# Editing a nanobody against a phage distal tail protein

The target is a phage distal tail protein from Paeniclostridium sordellii.

Target sequence: MQIHYYLFSMVKPFEVYFKDRNLRFKCVLNGNSDQPSLRQIRGRLQLSFIGYNIENEVIETITNGVSSKTINGEGNTKVPVVLEITPTIDMIDLKITGLSEDPIIVKNLKGNKTIVINGIEGMVTQDGINKFDDTDMWEFPFLVPGDNLITLSKNTCNIKIKYNPRFI

Starting nanobody, numbered sequentially along the chain: EVQLAESGGGLVEPGGSLRLSCAASGRIFSILFMGWGRQAPGKQRELVATIFSTGNINYVDSVKGRFTISRDNAKNTVYLQMNSLKPEDTAVYYCNAFYFDIDGDFGLSWGQGTQVTVSS

Computed backbone of the complex, before any changes:
Amino acid sequence: MQIHYYLFSMVKPFEVYFKDRNLRFKCVLNGNSDQPSLRQIRGRLQLSFIGYNIENEVIETITNGVSSKTINGEGNTKVPVVLEITPTIDMIDLKITGLSEDPIIVKNLKGNKTIVINGIEGMVTQDGINKFDDTDMWEFPFLVPGDNLITLSKNTCNIKIKYNPRFI
Amino acid sequence: EVQLAESGGGLVEPGGSLRLSCAASGRIFSILFMGWGRQAPGKQRELVATIFSTGNINYVDSVKGRFTISRDNAKNTVYLQMNSLKPEDTAVYYCNAFYFDIDGDFGLSWGQGTQVTVSS
Repeated sequence: MQIHYYLFSMVKPFEVYFKDRNLRFKCVLNGNSDQPSLRQIRGRLQLSFIGYNIENEVIETITNGVSSKTINGEGNTKVPVVLEITPTIDMIDLKITGLSEDPIIVKNLKGNKTIVINGIEGMVTQDGINKFDDTDMWEFPFLVPGDNLITLSKNTCNIKIKYNPRFI
Repeated sequence: EVQLAESGGGLVEPGGSLRLSCAASGRIFSILFMGWGRQAPGKQRELVATIFSTGNINYVDSVKGRFTISRDNAKNTVYLQMNSLKPEDTAVYYCNAFYFDIDGDFGLSWGQGTQVTVSS
């Protein structure tokens, strides 16, 4: 019964690998987060999981000189994104629309220094240093299925938008 | 659908304290993060404090040392302890959650908001 105890002590998301399909999933146990139920009748264990395929990361780019792009979000549900912003010059701010309901404003941008806004882990960093205070945002970034029109207040950045599409 | 219920707002004098709470209910499987945002009159809405399931906590500089976010995972409830309140903290405060539901969908929900007024 060590498997049951070990699984119940896992409060964090975990990876599941289906070797015969060569698929990986990042999953959580499906149930009440505090008290998962187990039924031990005739030695059977029933678990439910929800997750998404992490082997299908999609990277969209907006290159220096471009101030808008339409991204067709793959999948059938909303997903968090990791946003990487590398300005080519020092900038007071950059306003980004289309990755959340409200604009995301990033301040104090330094040329050739990448700011990472990680909507999965809840971090805003530059060179590993917390830069959350250099953002003015209502929500961490996400994409919706279908067209997402991304606009930038300036065209002096290289931007990567990383996400894992999800089908449910 | 997941519902968020805020409480604890009100009128308080400068230097005072309030404790906001927000309970998430409904078909929740797990919560990626909960947090508090605010919108002051004539200003854009902003996140004030967030707490992620990874353990990461964020605050805007204007509230660091005065506000403390915490959560009770058993109750799917987030709290915002607001001390040393200033007139510039006057705003409608909204609770939010980004979560998995029972059906495997990701959801993002906002509460209806609770008014916090700091005036003398």

All structures and binding effects described here come from computed models of the complex, not from measurements.

## 1. Leu32Phe/Asn96Ser

The mutant Leu32Phe/Asn96Ser has weaker predicted binding than its parent, the starting nanobody. In the parent, Leu32 of CDR1 grazes target Gly119 and Ile120, and framework Asn96 only just reaches target Trp138. The mutant cannot be placed reliably on the target, so its contacts offer no explanation, and neither edit can be singled out. Both are dropped.

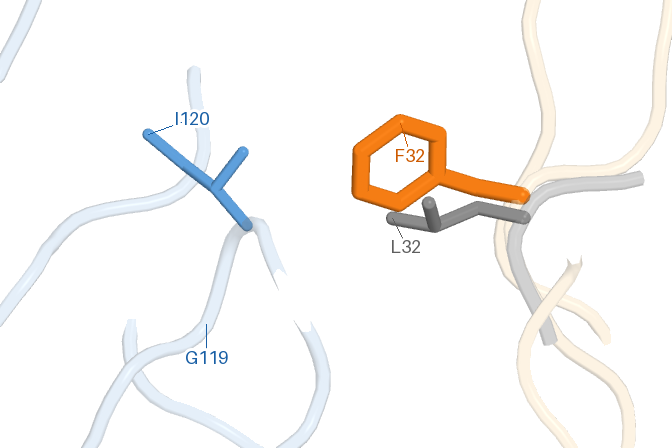
Leu32Phe beside target Gly119 and Ile120, with the old side chain in gray, the new one in orange and target residues in blue. Throughout, dashed lines are the polar contacts of just the one model drawn; some don't hold up in repeat predictions, and the text doesn't count them.

## 2. Asn56Phe

Asn56Phe leaves predicted binding about the same. In CDR2, Asn56 hydrogen-bonds to the backbone of target Glu121 and rests against Met123. Phenylalanine keeps the methionine contact but cannot form the bond, and some packing changes elsewhere in CDR1 and CDR2. Either the bond contributes little or nonpolar contact makes up for it. The parent is retained.

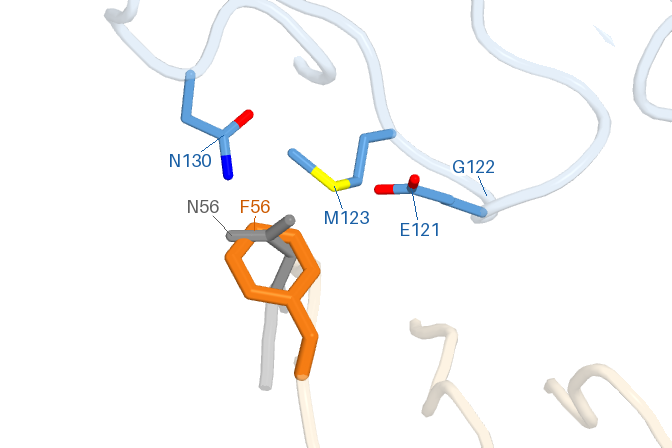
Asn56Phe with target Glu121, Gly122, Met123 and Asn130.

## 3. Thr54Asn/Phe100Ile

Thr54Asn/Phe100Ile is computed to be unfavorable. The parent's Thr54, in CDR2, lies against target Glu121 and hydrogen-bonds to its backbone, while Phe100 in CDR3 covers target Val28 and Ile50. The edits may disturb either patch, but the mutant yields no dependable binding geometry to show which. Neither is kept.

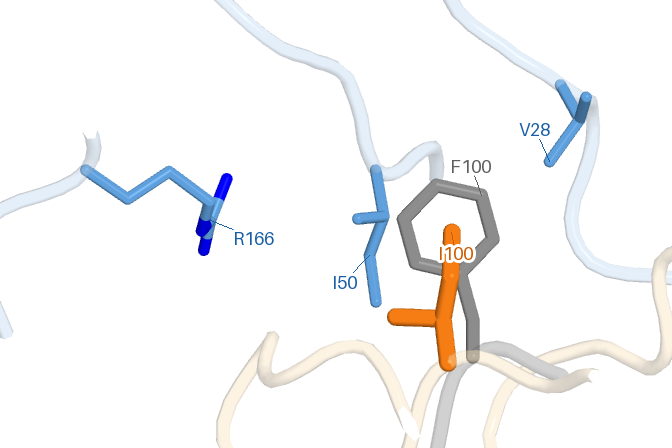
Phe100Ile with target Val28, Ile50 and Arg166.

## 4. Asp105Glu

With Asp105Glu, the modelled interaction gets stronger. Asp105 in CDR3 hydrogen-bonds to target Thr77 and touches Ile168. Glutamate, with the same charge and one more methylene group, keeps the Ile168 contact and loses the bond. The longer chain may sit more comfortably there, but the contacts alone do not explain the gain. This mutant becomes the parent.

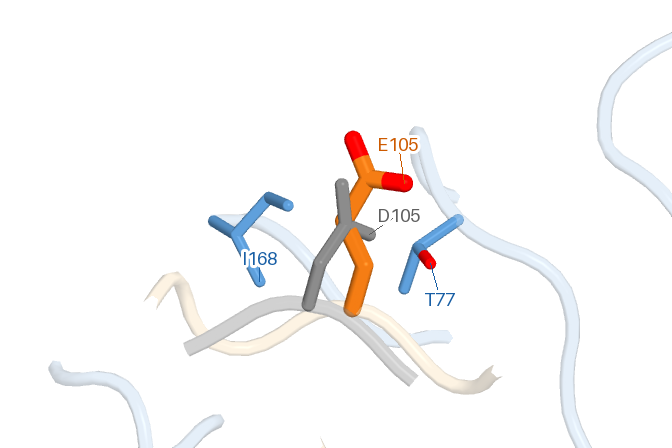
Asp105Glu with target Thr77 and Ile168.

## 5. Ser30Lys

Ser30Lys weakens predicted binding. Ser30 in CDR1 makes only glancing contact with target Ser9, and the long, charged lysine finds no stable partner. The nanobody shifts: its Phe33 meets target Gly122 and Phe140, and its Asn58 bonds to target Asn130. Meanwhile, binder Phe52 leaves target Phe140, and binder Thr54 loses its hold on target Glu121. These CDR2 losses plausibly outweigh the gains, and serine stays.

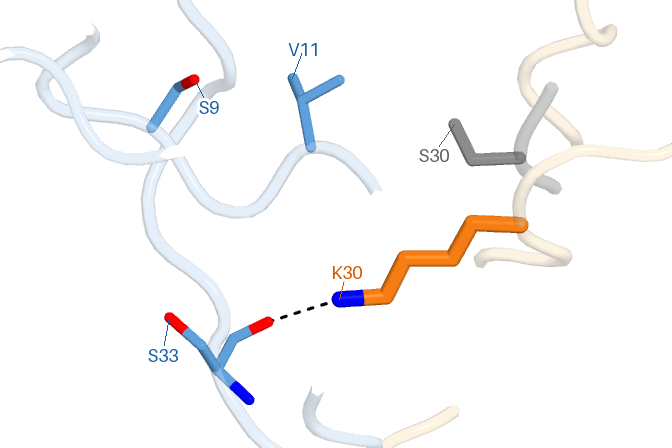
Ser30Lys with target Ser9, Val11 and Ser33.

## 6. Asn56Leu/Asp103Glu

The modelled interaction gets weaker with Asn56Leu/Asp103Glu. Leu56 still touches target Met123 but gives up the bond to the Glu121 backbone. At CDR3 position 103, either acid merely brushes target Ile168. The nanobody moves and gains the same contacts as in mutant 5, while its Phe52 parts from target Ile120 and Phe140 and its Thr54 loses the bond to target Glu121. Because losing the Asn56 bond is tolerated in mutant 2, this wider disturbance is the likelier cause, although it cannot be assigned to either edit. The parent is unchanged.

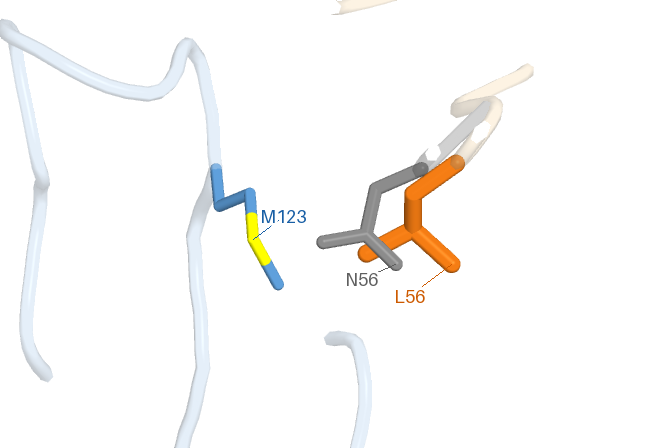
Asn56Leu near target Met123, with the parent superimposed on the mutant's pose.

## 7. Phe100Glu/Leu108Ala

Phe100Glu/Leu108Ala, a pair of CDR3 edits, is computed to be favorable. In the current parent, Phe100 lies against target Ile50 and Arg166. Glu100 instead forms salt bridges with target Lys26 and Arg166, and the nanobody settles into a different position. Shortening Leu108 to alanine removes its contact with target Glu139. Pairing a carboxylate with these basic side chains is the most natural explanation for the gain, though the edits are not tested separately. Both pass into the new parent.

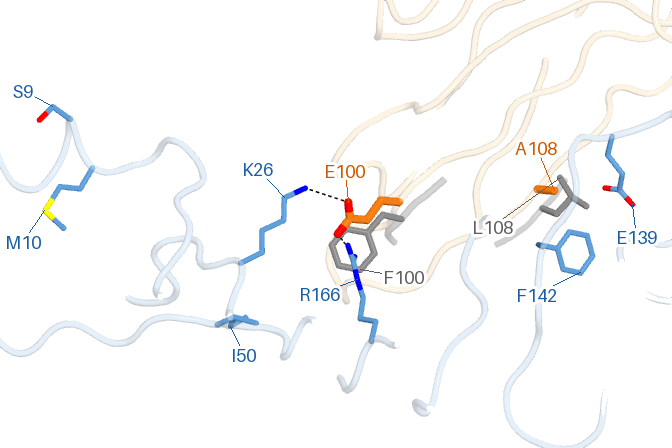
Phe100Glu/Leu108Ala with target residues including Lys26, Ile50, Glu139 and Arg166.

## 8. Phe52Tyr/Asn96Leu

Predicted binding is much weaker for Phe52Tyr/Asn96Leu. Phe52 in CDR2 nestles among target Ile120, Glu121, Gly122 and Phe140. Tyrosine gains a hydrogen bond to the Ile120 backbone but retains only the packing against Glu121. Its binder neighbors Thr54 and Asn56 both lose their bonds to the target backbone.

Leu96 makes fuller contact with target Trp138, and binder Leu47 and Asn58 reach target Phe132 and Asn130, respectively, but these gains do not compensate. The added hydroxyl may push CDR2 out of register, although Leu96 could share the responsibility. Both edits are discarded.

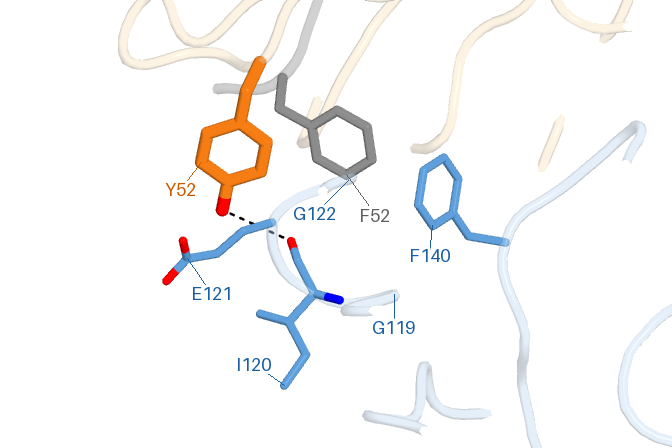
Phe52Tyr with target Gly119, Ile120, Glu121, Gly122 and Phe140.

## 9. Phe98Leu/Glu100Lys

Phe98Leu/Glu100Lys is computed to be strongly unfavorable. In the parent's CDR3, Phe98 rests on target Pro80, and Glu100 pairs with target Lys26 and Arg166. No trustworthy arrangement emerges for the mutant, so any explanation rests on the parent's structure. Lysine would bring a positive charge to an already positive patch, and leucine would remove a flat ring from the proline. The parent stands.

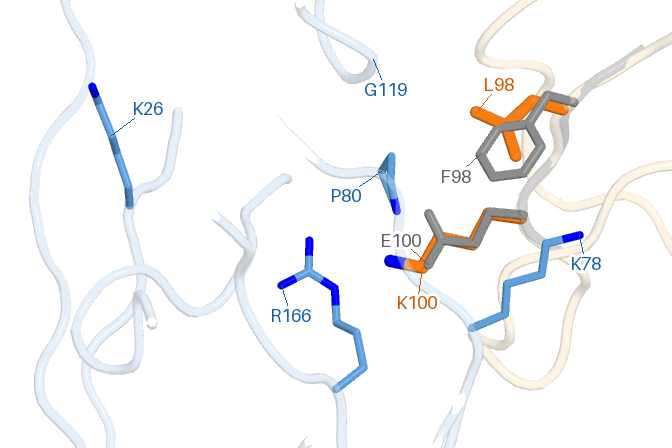
Phe98Leu/Glu100Lys with target Lys26, Lys78, Pro80 and Arg166.

## 10. Glu100Ile/Glu105Asp

With Glu100Ile/Glu105Asp, the modelled interaction gets far weaker. Uncharged Ile100 forfeits the salt bridges to target Lys26 and Arg166 and scarcely reaches Ile50. Asp105 recovers its hydrogen bond to target Thr77 and stays against Ile168. That edit reverses the favorable change of mutant 4 and probably carries some cost, while the lost salt bridges plausibly account for much of the rest. Both glutamates are retained.

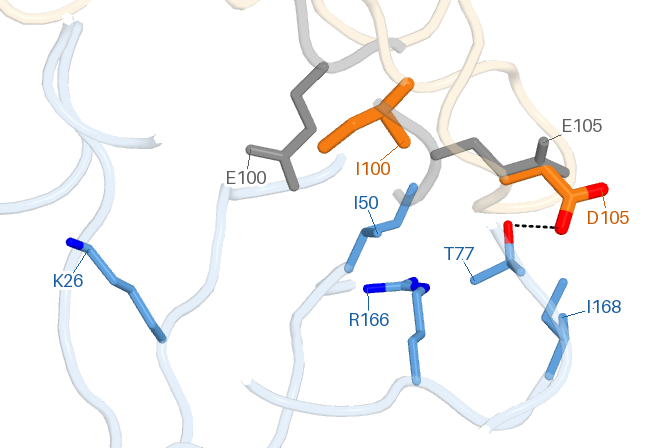
Glu100Ile/Glu105Asp with target Lys26, Ile50, Thr77, Arg166 and Ile168.

## 11. Leu32Ile

Leu32Ile gives weaker predicted binding. Leu32 lightly touches target Pro80, Gly119 and Ile120, whereas isoleucine grazes only Ile120. A new contact between binder Leu47 and target Phe132 does not offset the change. The two side chains are isomers, which suggests that shape matters here: leucine branches farther from the backbone and may span this surface better. Leucine stays.

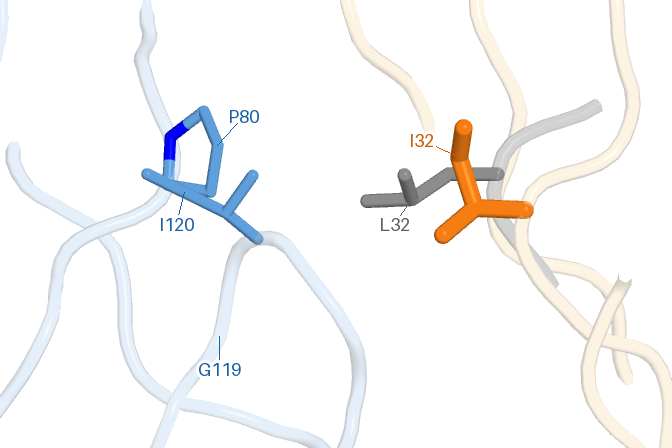
Leu32Ile with target Pro80, Gly119 and Ile120.

## 12. Phe98Ile

The single edit Phe98Ile is computed to be unfavorable. The ring's contact with target Pro80 disappears, and isoleucine only skims target Phe142. Nearby, binder Phe106 trades target Lys78 for Phe142. Aromatic faces often stack well on proline, and a smaller, branched side chain appears to be a poor substitute. The parent keeps Phe98.

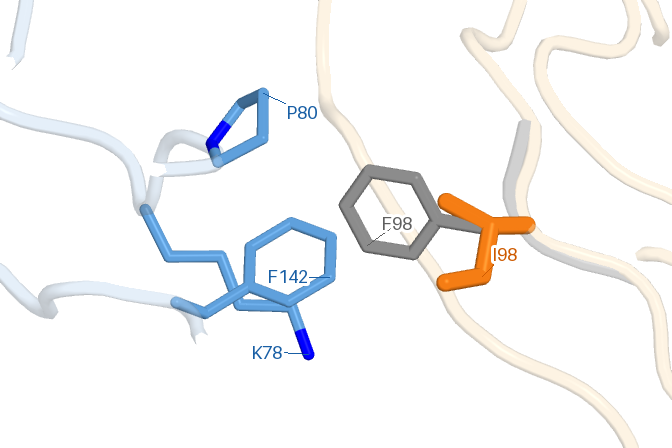
Phe98Ile with target Lys78, Pro80 and Phe142.

## 13. Asn56Val

The modelled interaction is essentially unchanged by Asn56Val. Valine loses the hydrogen bond to target Glu121 but lies against Gly122 and Met123, and binder Leu32 makes firmer contact with target Ile120. As in mutant 2, nonpolar contact seems an even exchange for this bond. The edit is not carried forward.

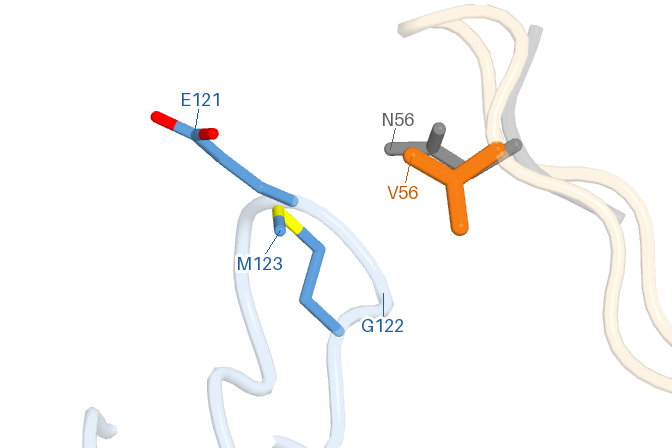
Asn56Val with target Glu121, Gly122 and Met123.

## 14. Phe33Tyr

Phe33Tyr makes predicted binding much stronger. Phe33 in CDR1 has only marginal contact with target Phe140. Tyrosine presses against that residue and hydrogen-bonds to its backbone. Binder Phe52 also gains contact with target Gly119, as does binder Phe98 with target Phe142. The hydroxyl is the only chemical difference, and it probably anchors the ring while helping the surrounding interface to close. This mutant becomes the parent.

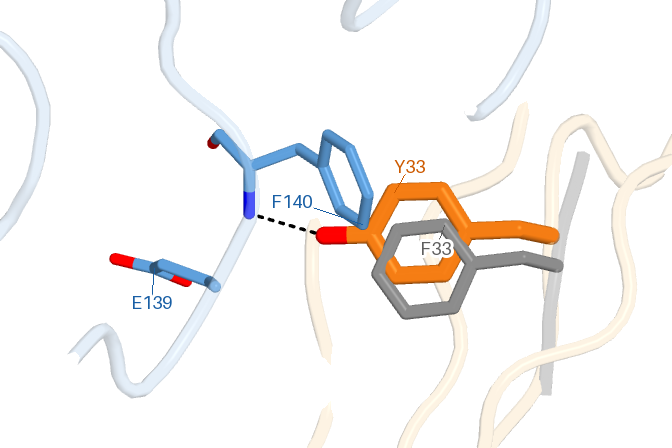
Phe33Tyr with target Glu139 and Phe140.

## 15. Tyr33His/Asp103Glu

For Tyr33His/Asp103Glu, predicted binding is far weaker. Histidine loses both the bond and the packing at target Phe140 and makes no lasting contact of its own, while binder Phe52 withdraws from target Gly119. Position 103 remains at the fringe of target Tyr52 and Ile168 with either acid. The contacts point to histidine being too short to replace tyrosine, though a cost from Asp103Glu cannot be excluded. Neither edit is kept.

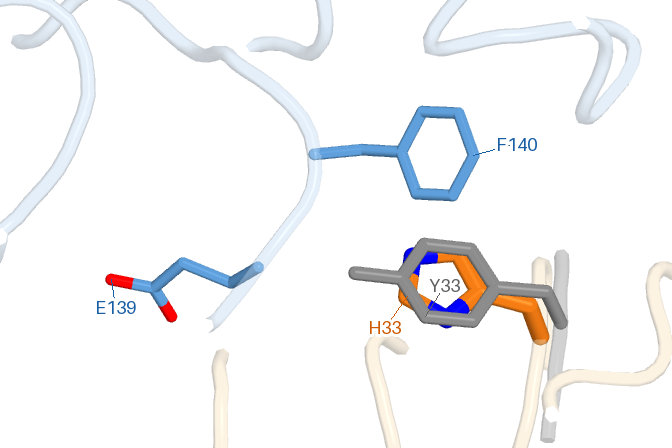
Tyr33His with target Glu139 and Phe140.

## What the target wants from a binder

The best design is mutant 14, which carries Phe33Tyr/Phe100Glu/Asp105Glu/Leu108Ala. Its predicted binding is much stronger than that of the starting nanobody, and its interface is modelled with confidence.

Final sequence: EVQLAESGGGLVEPGGSLRLSCAASGRIFSILYMGWGRQAPGKQRELVATIFSTGNINYVDSVKGRFTISRDNAKNTVYLQMNSLKPEDTAVYYCNAFYEDIDGEFGASWGQGTQVTVSS

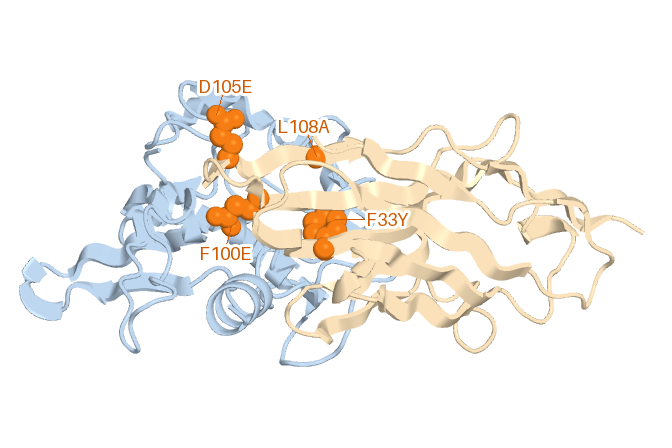
The final complex, with the target in pale blue, the nanobody in pale orange and the side chains that differ from the start as orange spheres.

The predictions favor an aromatic core supported by hydrogen bonds to the target backbone. Binder position 33 does best as tyrosine, which reaches target Phe140. Phenylalanine at 52 covers target Gly119 to Gly122, with binder Thr54 and Asn58 bonding alongside it. Phenylalanines at 98 and 106 and leucine at 32 gather around target Pro80. Binder Phe29 lies against target Val28, and framework Arg45, Tyr94 and Trp110 surround target Trp138, although no edit tests these positions directly.

The models also favor acidic side chains in CDR3: glutamate at 100, facing target Lys26 and Arg166, and glutamate over aspartate at 105. Position 56 accepts phenylalanine or valine without benefit, and alanine is tolerated at 108 alongside Glu100.

The predictions argue against lysine at binder position 30 and isoleucine at 32 or 98. On the less direct evidence of paired edits, they also disfavor histidine at 33, tyrosine at 52, and lysine or isoleucine at 100. Throughout, a new hydrogen bond appears most useful when the packing around it is preserved.